Researcher: The target is a SLAP domain-containing protein from Bacillaceae: MQNLTFESAWSKTISNKDRKQIERAFSDAVFDTVNSIYLSPLWQAINHKNHLLITVLIHNTTQQDLSFHNTKMRYIEGNQIVAEHSFTIPSLVIEPQTSMPWTFIFPVDSMRIRAALKNGKLEIVDSE

The starting nanobody, numbered sequentially along its chain, is: QVQLVETGGGLVQAGGSLRLSCAASGNISDFFSLGWYRQAPGKQRELVAAIIQGDFKDYADSVQGRFTISRDNAKNAVYLQMNSLTPEDTAVYFCNAGRRLSRRGDIEPDYWGQGTQVTVSS

This is the structural model for those sequences.
Amino acid sequence: MQNLTFESAWSKTISNKDRKQIERAFSDAVFDTVNSIYLSPLWQAINHKNHLLITVLIHNTTQQDLSFHNTKMRYIEGNQIVAEHSFTIPSLVIEPQTSMPWTFIFPVDSMRIRAALKNGKLEIVDSE
Amino acid sequence: QVQLVETGGGLVQAGGSLRLSCAASGNISDFFSLGWYRQAPGKQRELVAAIIQGDFKDYADSVQGRFTISRDNAKNAVYLQMNSLTPEDTAVYFCNAGRRLSRRGDIEPDYWGQGTQVTVSS
């Protein structure tokens, strides 16, 4: 059975509006029987320093902890790669059968083109 | 209430190094942002370095490559390693802990330390 969990800083500061949107995304998520990692889009933004902030609900439907070590990820709008960056996040470990919201921050130098912030999705790039 | 206490300031010659420490009374993992700001006389307080969500490190352009922010969860502390110091780095340095204010990642800087003086002589 899949569980929704919030990292400590998230749980202490998240607004009621954002919590409800995350809870709805969790309840609406559909997984097939494949033991895999899914990313449900939540929202995206560009901050005042032009970093690209991509917030997703990470679904670990596997039987193993999910961690991020030199994990290449792409933010794609349509058929264009907007940004690509390898993430190492030692503090983020997602337990089996656990979903957790997270904001992936793409530094400016990882941007290939200007983001439209429309119809984008975040992907983990398999290294094989 | 969270208290932040800076240590490690002092007088150092140009080209030298200094390591600032910030001890926190509350759990540093509860904060979206942990950072260092500085304020020189007659100037506005400016961001020097921040750790966002525990892992993303953001540096002011003027210190990029010379300063390194880090954290130690076991010691509940935040550090700033300052190398290749110049007289322009002279300022009071403040530790800060903040919360996420918006989907854009705007930060409310909730808690400040009292500051520690760093003086770089030529």

Modeller: All structures and binding effects here are computed estimates, and none has been tested by experiment.

Researcher: Does D to G at position 55, in the binder's CDR2, compromise recognition of the target?

Modeller: Yes, predicted recognition suffers badly. D55 rests against the target's I89, and with glycine the binder finds no reliable docking position. Glycine removes the side chain and frees the backbone, so it may unsettle the whole loop.

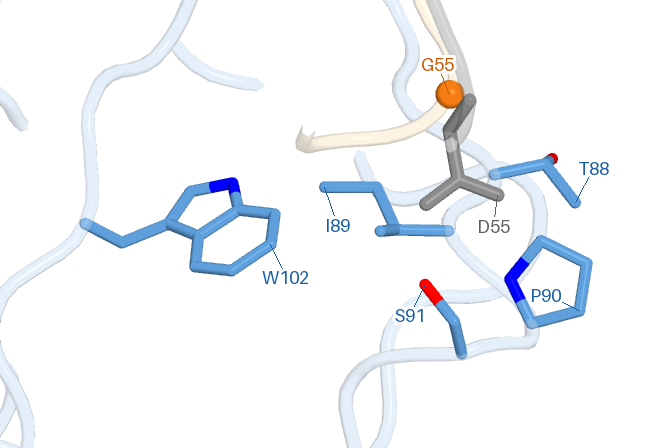
D to G at position 55, overlaid on the earlier pose near target I89, P90 and S91, with the old side chain gray, the new residue orange and target residues blue. Throughout, dashed lines are the polar contacts of just the one model drawn; some don't hold up in repeat predictions, and the text doesn't count them.

Researcher: What does R to G at position 103, in CDR3, do to affinity?

Modeller: It sharply reduces predicted affinity. R103 forms a salt bridge with the target's D18, hydrogen bonds to Q21 and lies against W43. Arginine suits this spot, with a long stem for the aromatic ring and a charged tip for the polar partners. Glycine only grazes D18 and W43, and the binder's neighboring R104 also loses contact with target A45.

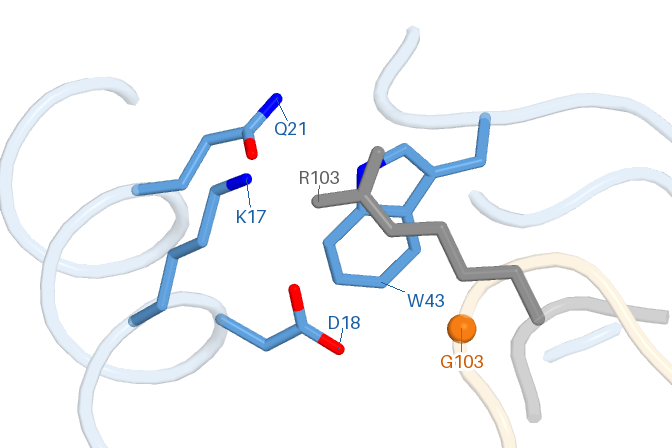
R to G at position 103, with target D18, Q21 and W43.

Researcher: Is the mutant with Q to Y at position 53, in CDR2, predicted to be the better binder?

Modeller: No, it is predicted to be far worse. Q53 hydrogen bonds to the target's W10 and the backbone of T103 while leaning on W102. Tyrosine leaves no trustworthy pose to inspect, but a rigid ring probably cannot reproduce the bonds of a slender, flexible amide.

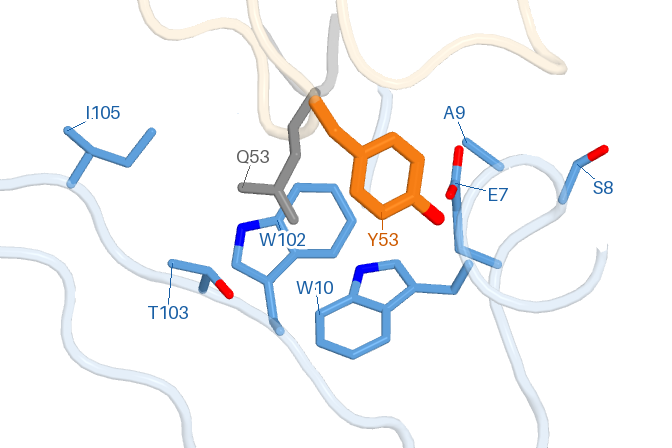
Q to Y at position 53, overlaid on the earlier pose near target W10, W102 and T103.

Researcher: Does R to M at position 100, in CDR3, compromise recognition?

Modeller: Yes, modelled recognition is weaker. R100 hydrogen bonds to the target's T103, whereas methionine makes no lasting contact. It keeps much of the length but lacks the polar tip, which may be what holds this side chain in place.

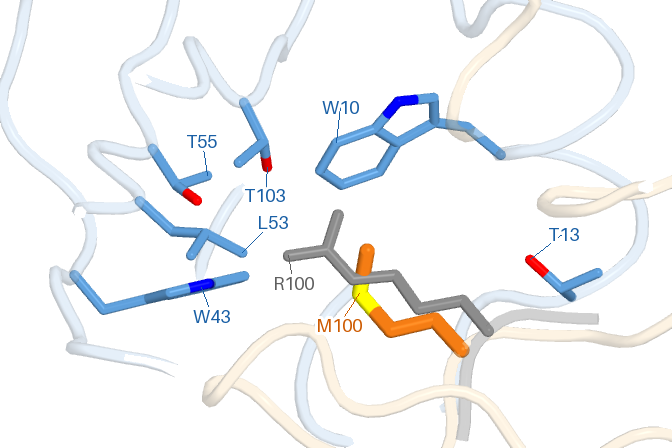
R to M at position 100, with target W10, T13 and T103.

Researcher: How does D to F at position 30, in CDR1, affect affinity?

Modeller: It lowers predicted affinity. D30 hydrogen bonds to the target's S8 and both touches K12 and forms a salt bridge with it. Phenylalanine lies against the same residues without either polar interaction, apparently a poor exchange beside a hydroxyl and a charged amine.

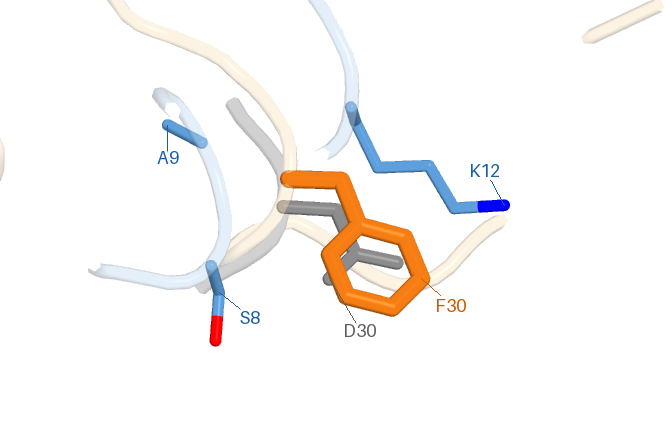
D to F at position 30, with target S8, A9 and K12.

Researcher: Is D to Y at position 30 expected to give the better binder?

Modeller: No, it is predicted to be worse. Like phenylalanine, tyrosine sits against the target's S8 and K12, and its hydroxyl does not recover aspartate's hydrogen bond. A polar group presumably helps only at the right reach. The starting design remains the incumbent.

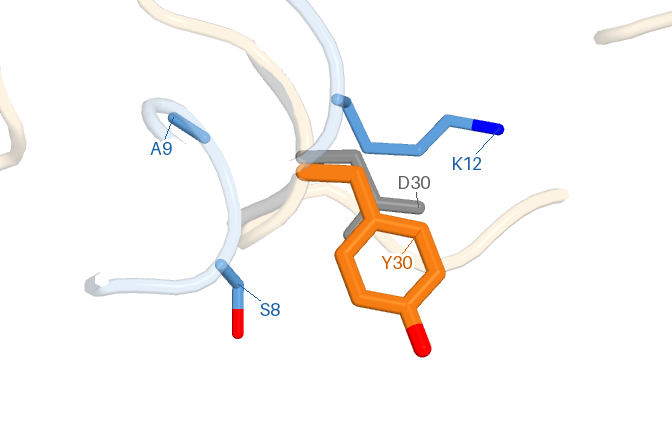
D to Y at position 30, with target S8, A9 and K12.

Researcher: Does G to M at position 105, in CDR3, compromise recognition?

Modeller: No, predicted recognition improves, and this mutant becomes the incumbent. Glycine hardly reaches the target's L53, while methionine settles against L53, T103 and I105. A flexible, nonpolar side chain plausibly fills vacant space on these strands.

Other contacts move too. The backbone of binder S29 gains hydrogen bonds to target S8 and A9, and binder F32 meets T13. Binder D55, F56 and R99 let go of target I89, P107 and T13, respectively, so the benefit may not be purely local.

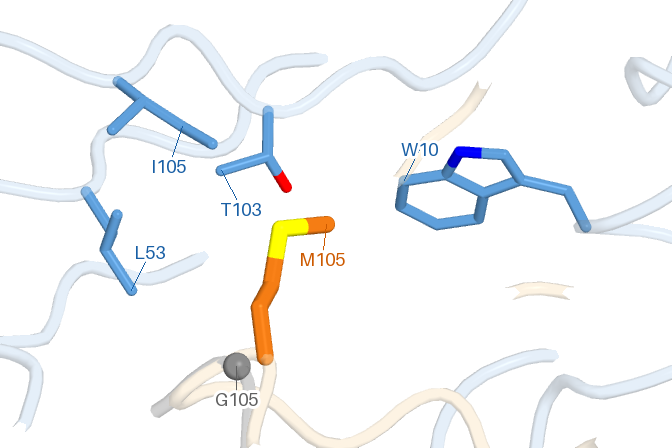
G to M at position 105, with target L53, T103 and I105.

Researcher: With M105 in place, what does R to I at position 103 do to affinity?

Modeller: It greatly reduces predicted affinity. Isoleucine still touches the target's W43 but gives up the salt bridge to D18 and the hydrogen bond to Q21. The binder's L101 also loses its backbone bond to target T13. Nonpolar contact alone seems unable to secure this part of CDR3.

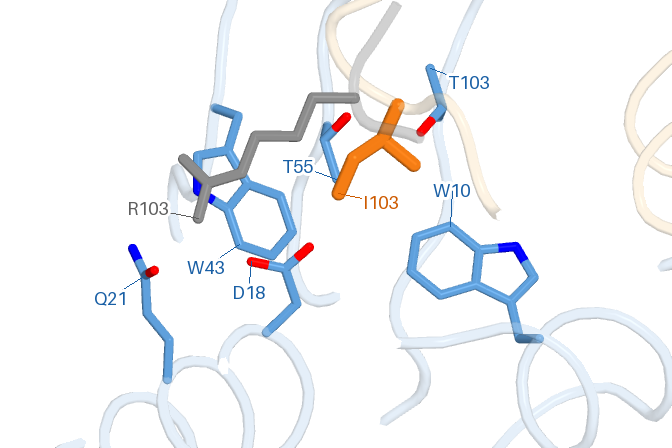
R to I at position 103, with target D18, Q21 and W43.

Researcher: Is the mutant with Q to T at position 53 predicted to bind better than the incumbent?

Modeller: No, the prediction is far worse, with no dependable pose. In the incumbent, Q53 nestles among the target's W10, W102 and T103, bonding to W10 and the T103 backbone. Threonine is polar but probably too short to bridge them. Together with tyrosine, it suggests that glutamine's particular reach and shape matter.

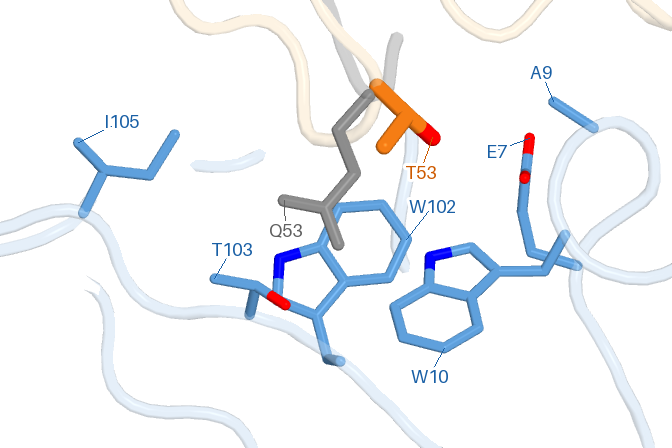
Q to T at position 53, overlaid on the earlier pose near target W10, W102 and T103.

Researcher: Does R to L at position 103 compromise recognition?

Modeller: Yes, severely, in the predictions. Leucine touches the target's W10, D18 and W43 but cannot pair with the charge of D18 or bond to Q21, and binder S29 loses its backbone bonds to the target. Glycine, isoleucine and leucine all lack arginine's charged tip, the likeliest common cause of their losses.

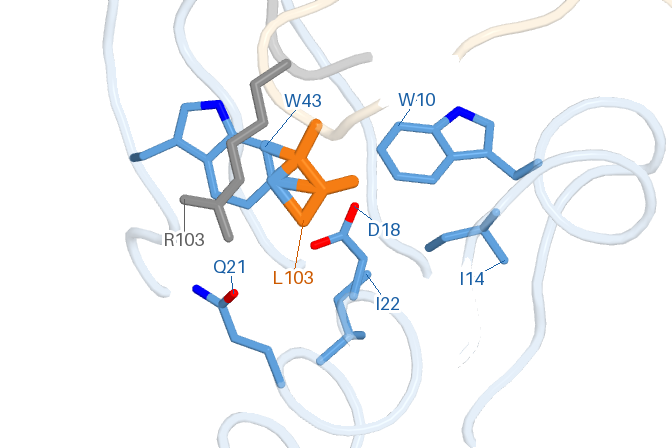
R to L at position 103, with target W10, D18, Q21 and W43.

Researcher: What does D to V at position 30 do to affinity?

Modeller: It reduces predicted affinity by a wide margin. Valine keeps contact with the target's K12 but loses the salt bridge and the S8 hydrogen bond. Nearby, binder S29 and F32 lose their holds on target A9 and T13. Since a small side chain also fares poorly, missing polar bonds explain this position better than bulk does.

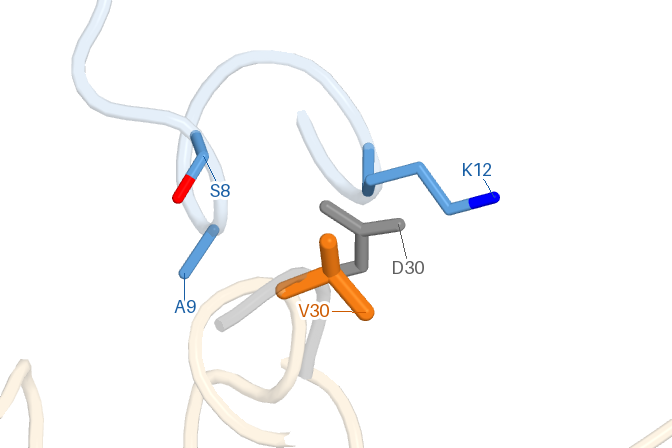
D to V at position 30, with target S8, A9 and K12.

Researcher: Is R to I at position 99, in CDR3, predicted to give the better binder?

Modeller: Yes, it is predicted to be better, and it joins M105 in the new incumbent. Both arginine and isoleucine merely brush the target's T13. Binder R103 gains packing against target D18, while binder D30 loses its salt bridge to K12, so that bridge appears dispensable here. These contacts do not clearly explain the gain.

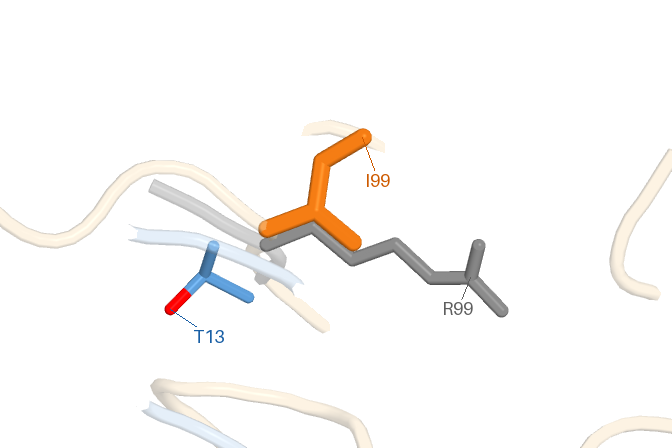
R to I at position 99, with target T13.

Researcher: Does F to Y at position 56, in CDR2, compromise recognition?

Modeller: No, predicted recognition is essentially unaffected, so the incumbent keeps F56. Phenylalanine lies against the target's H51 and I105, while tyrosine keeps the I105 contact and hydrogen bonds to H51. Meanwhile, binder D55 loses the hydrogen bonds it makes to target S91 in the incumbent, and binder R104 picks up target N47. The gains and losses may cancel.

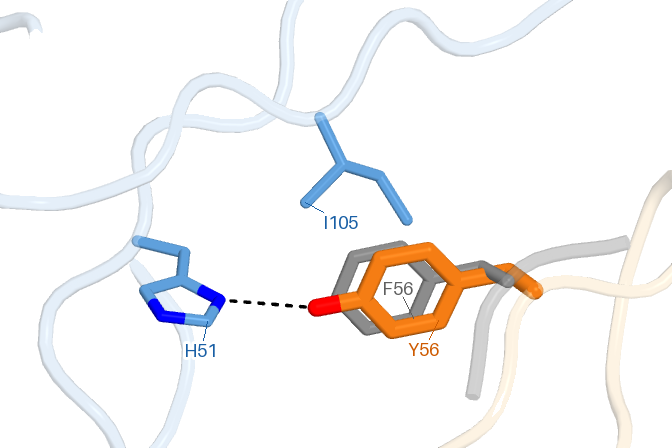
F to Y at position 56, with target H51 and I105.

Researcher: How does R to F at position 100 affect affinity?

Modeller: It cuts predicted affinity steeply. In the incumbent, R100 only skims the target's T13, and phenylalanine finds no stable partner. Yet the binder shifts, its L101 losing hold of target T13 and its Y59 losing a backbone bond to K49. Given the methionine result too, arginine may support the loop's arrangement in a way these nonpolar residues cannot.

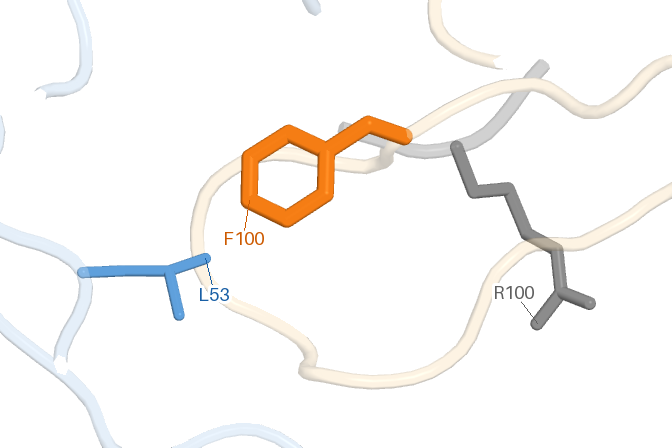
R to F at position 100, with the old binder overlaid on the new pose near target L53.

Researcher: Is the mutant with M to Y at position 105 predicted to be the better binder?

Modeller: No, it is predicted to be worse. Methionine now touches the target's L53 and T103, and tyrosine reaches I105 as well. However, binder Q53 loses its packing and hydrogen bond to target T103, and binder D55 its bond to the S91 backbone, although binder D58 gains one to H48. The ring may crowd a space that glycine leaves empty and methionine fits.

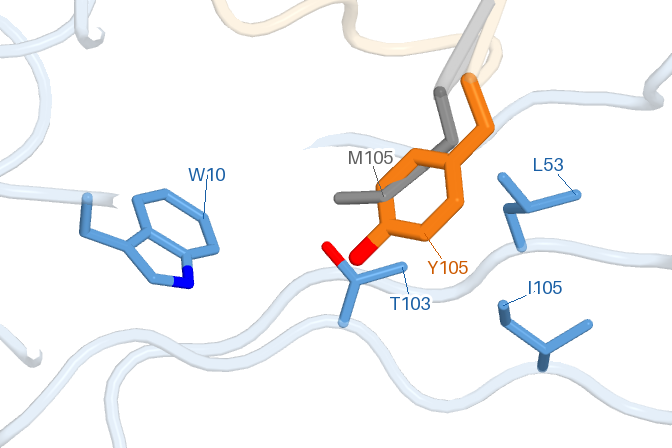
M to Y at position 105, with target L53, T103 and I105.

Researcher: Does F to L at position 31, in CDR1, compromise recognition?

Modeller: No, modelled recognition is about the same, and the incumbent keeps F31. Either side chain makes only glancing contact with the target's A9 and T13, so the ring seems to contribute little.

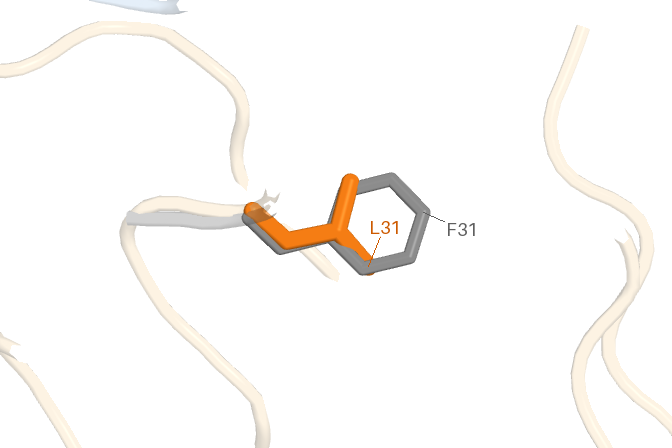
F to L at position 31, with no target residue close enough to be drawn.

Researcher: Which design is best overall?

Modeller: The one carrying G to M at position 105 and R to I at position 99. It has a confidently modelled interface and is predicted to bind far better than the start: QVQLVETGGGLVQAGGSLRLSCAASGNISDFFSLGWYRQAPGKQRELVAAIIQGDFKDYADSVQGRFTISRDNAKNAVYLQMNSLTPEDTAVYFCNAGIRLSRRMDIEPDYWGQGTQVTVSS

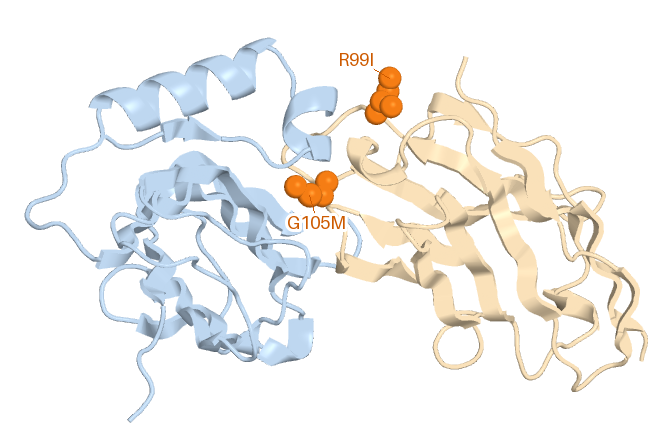
The final complex, with the target pale blue, the binder pale orange and the side chains that differ from the start as orange spheres.

Researcher: What does this target want from a binder?

Modeller: The predictions favor precisely placed polar groups alongside well-fitted nonpolar packing. On the binder, that means glutamine at 53 to bridge target W10 and T103, arginine at 103 for D18, Q21 and W43, and aspartate at 30 for S8 and K12. Methionine at 105 suits the patch around target L53 and T103. Aspartate at 55, which bonds to target S91 in the final design, and arginine at 100 are worth keeping, while isoleucine is preferred to arginine at 99.

Position 56 accepts either aromatic ring tried, and 31 accepts leucine. The final model also has binder D58 paired with target K49 and backbone bonds from binder S29, Y59 and L101, though no edit probes those positions.

The predictions argue against glycine at 55 or 103, nonpolar replacements at 30, 100 or 103, threonine at 53, and tyrosine at 30, 53 or 105. On this surface, extra contact is a poor bargain when it appears to displace the polar bonds around it.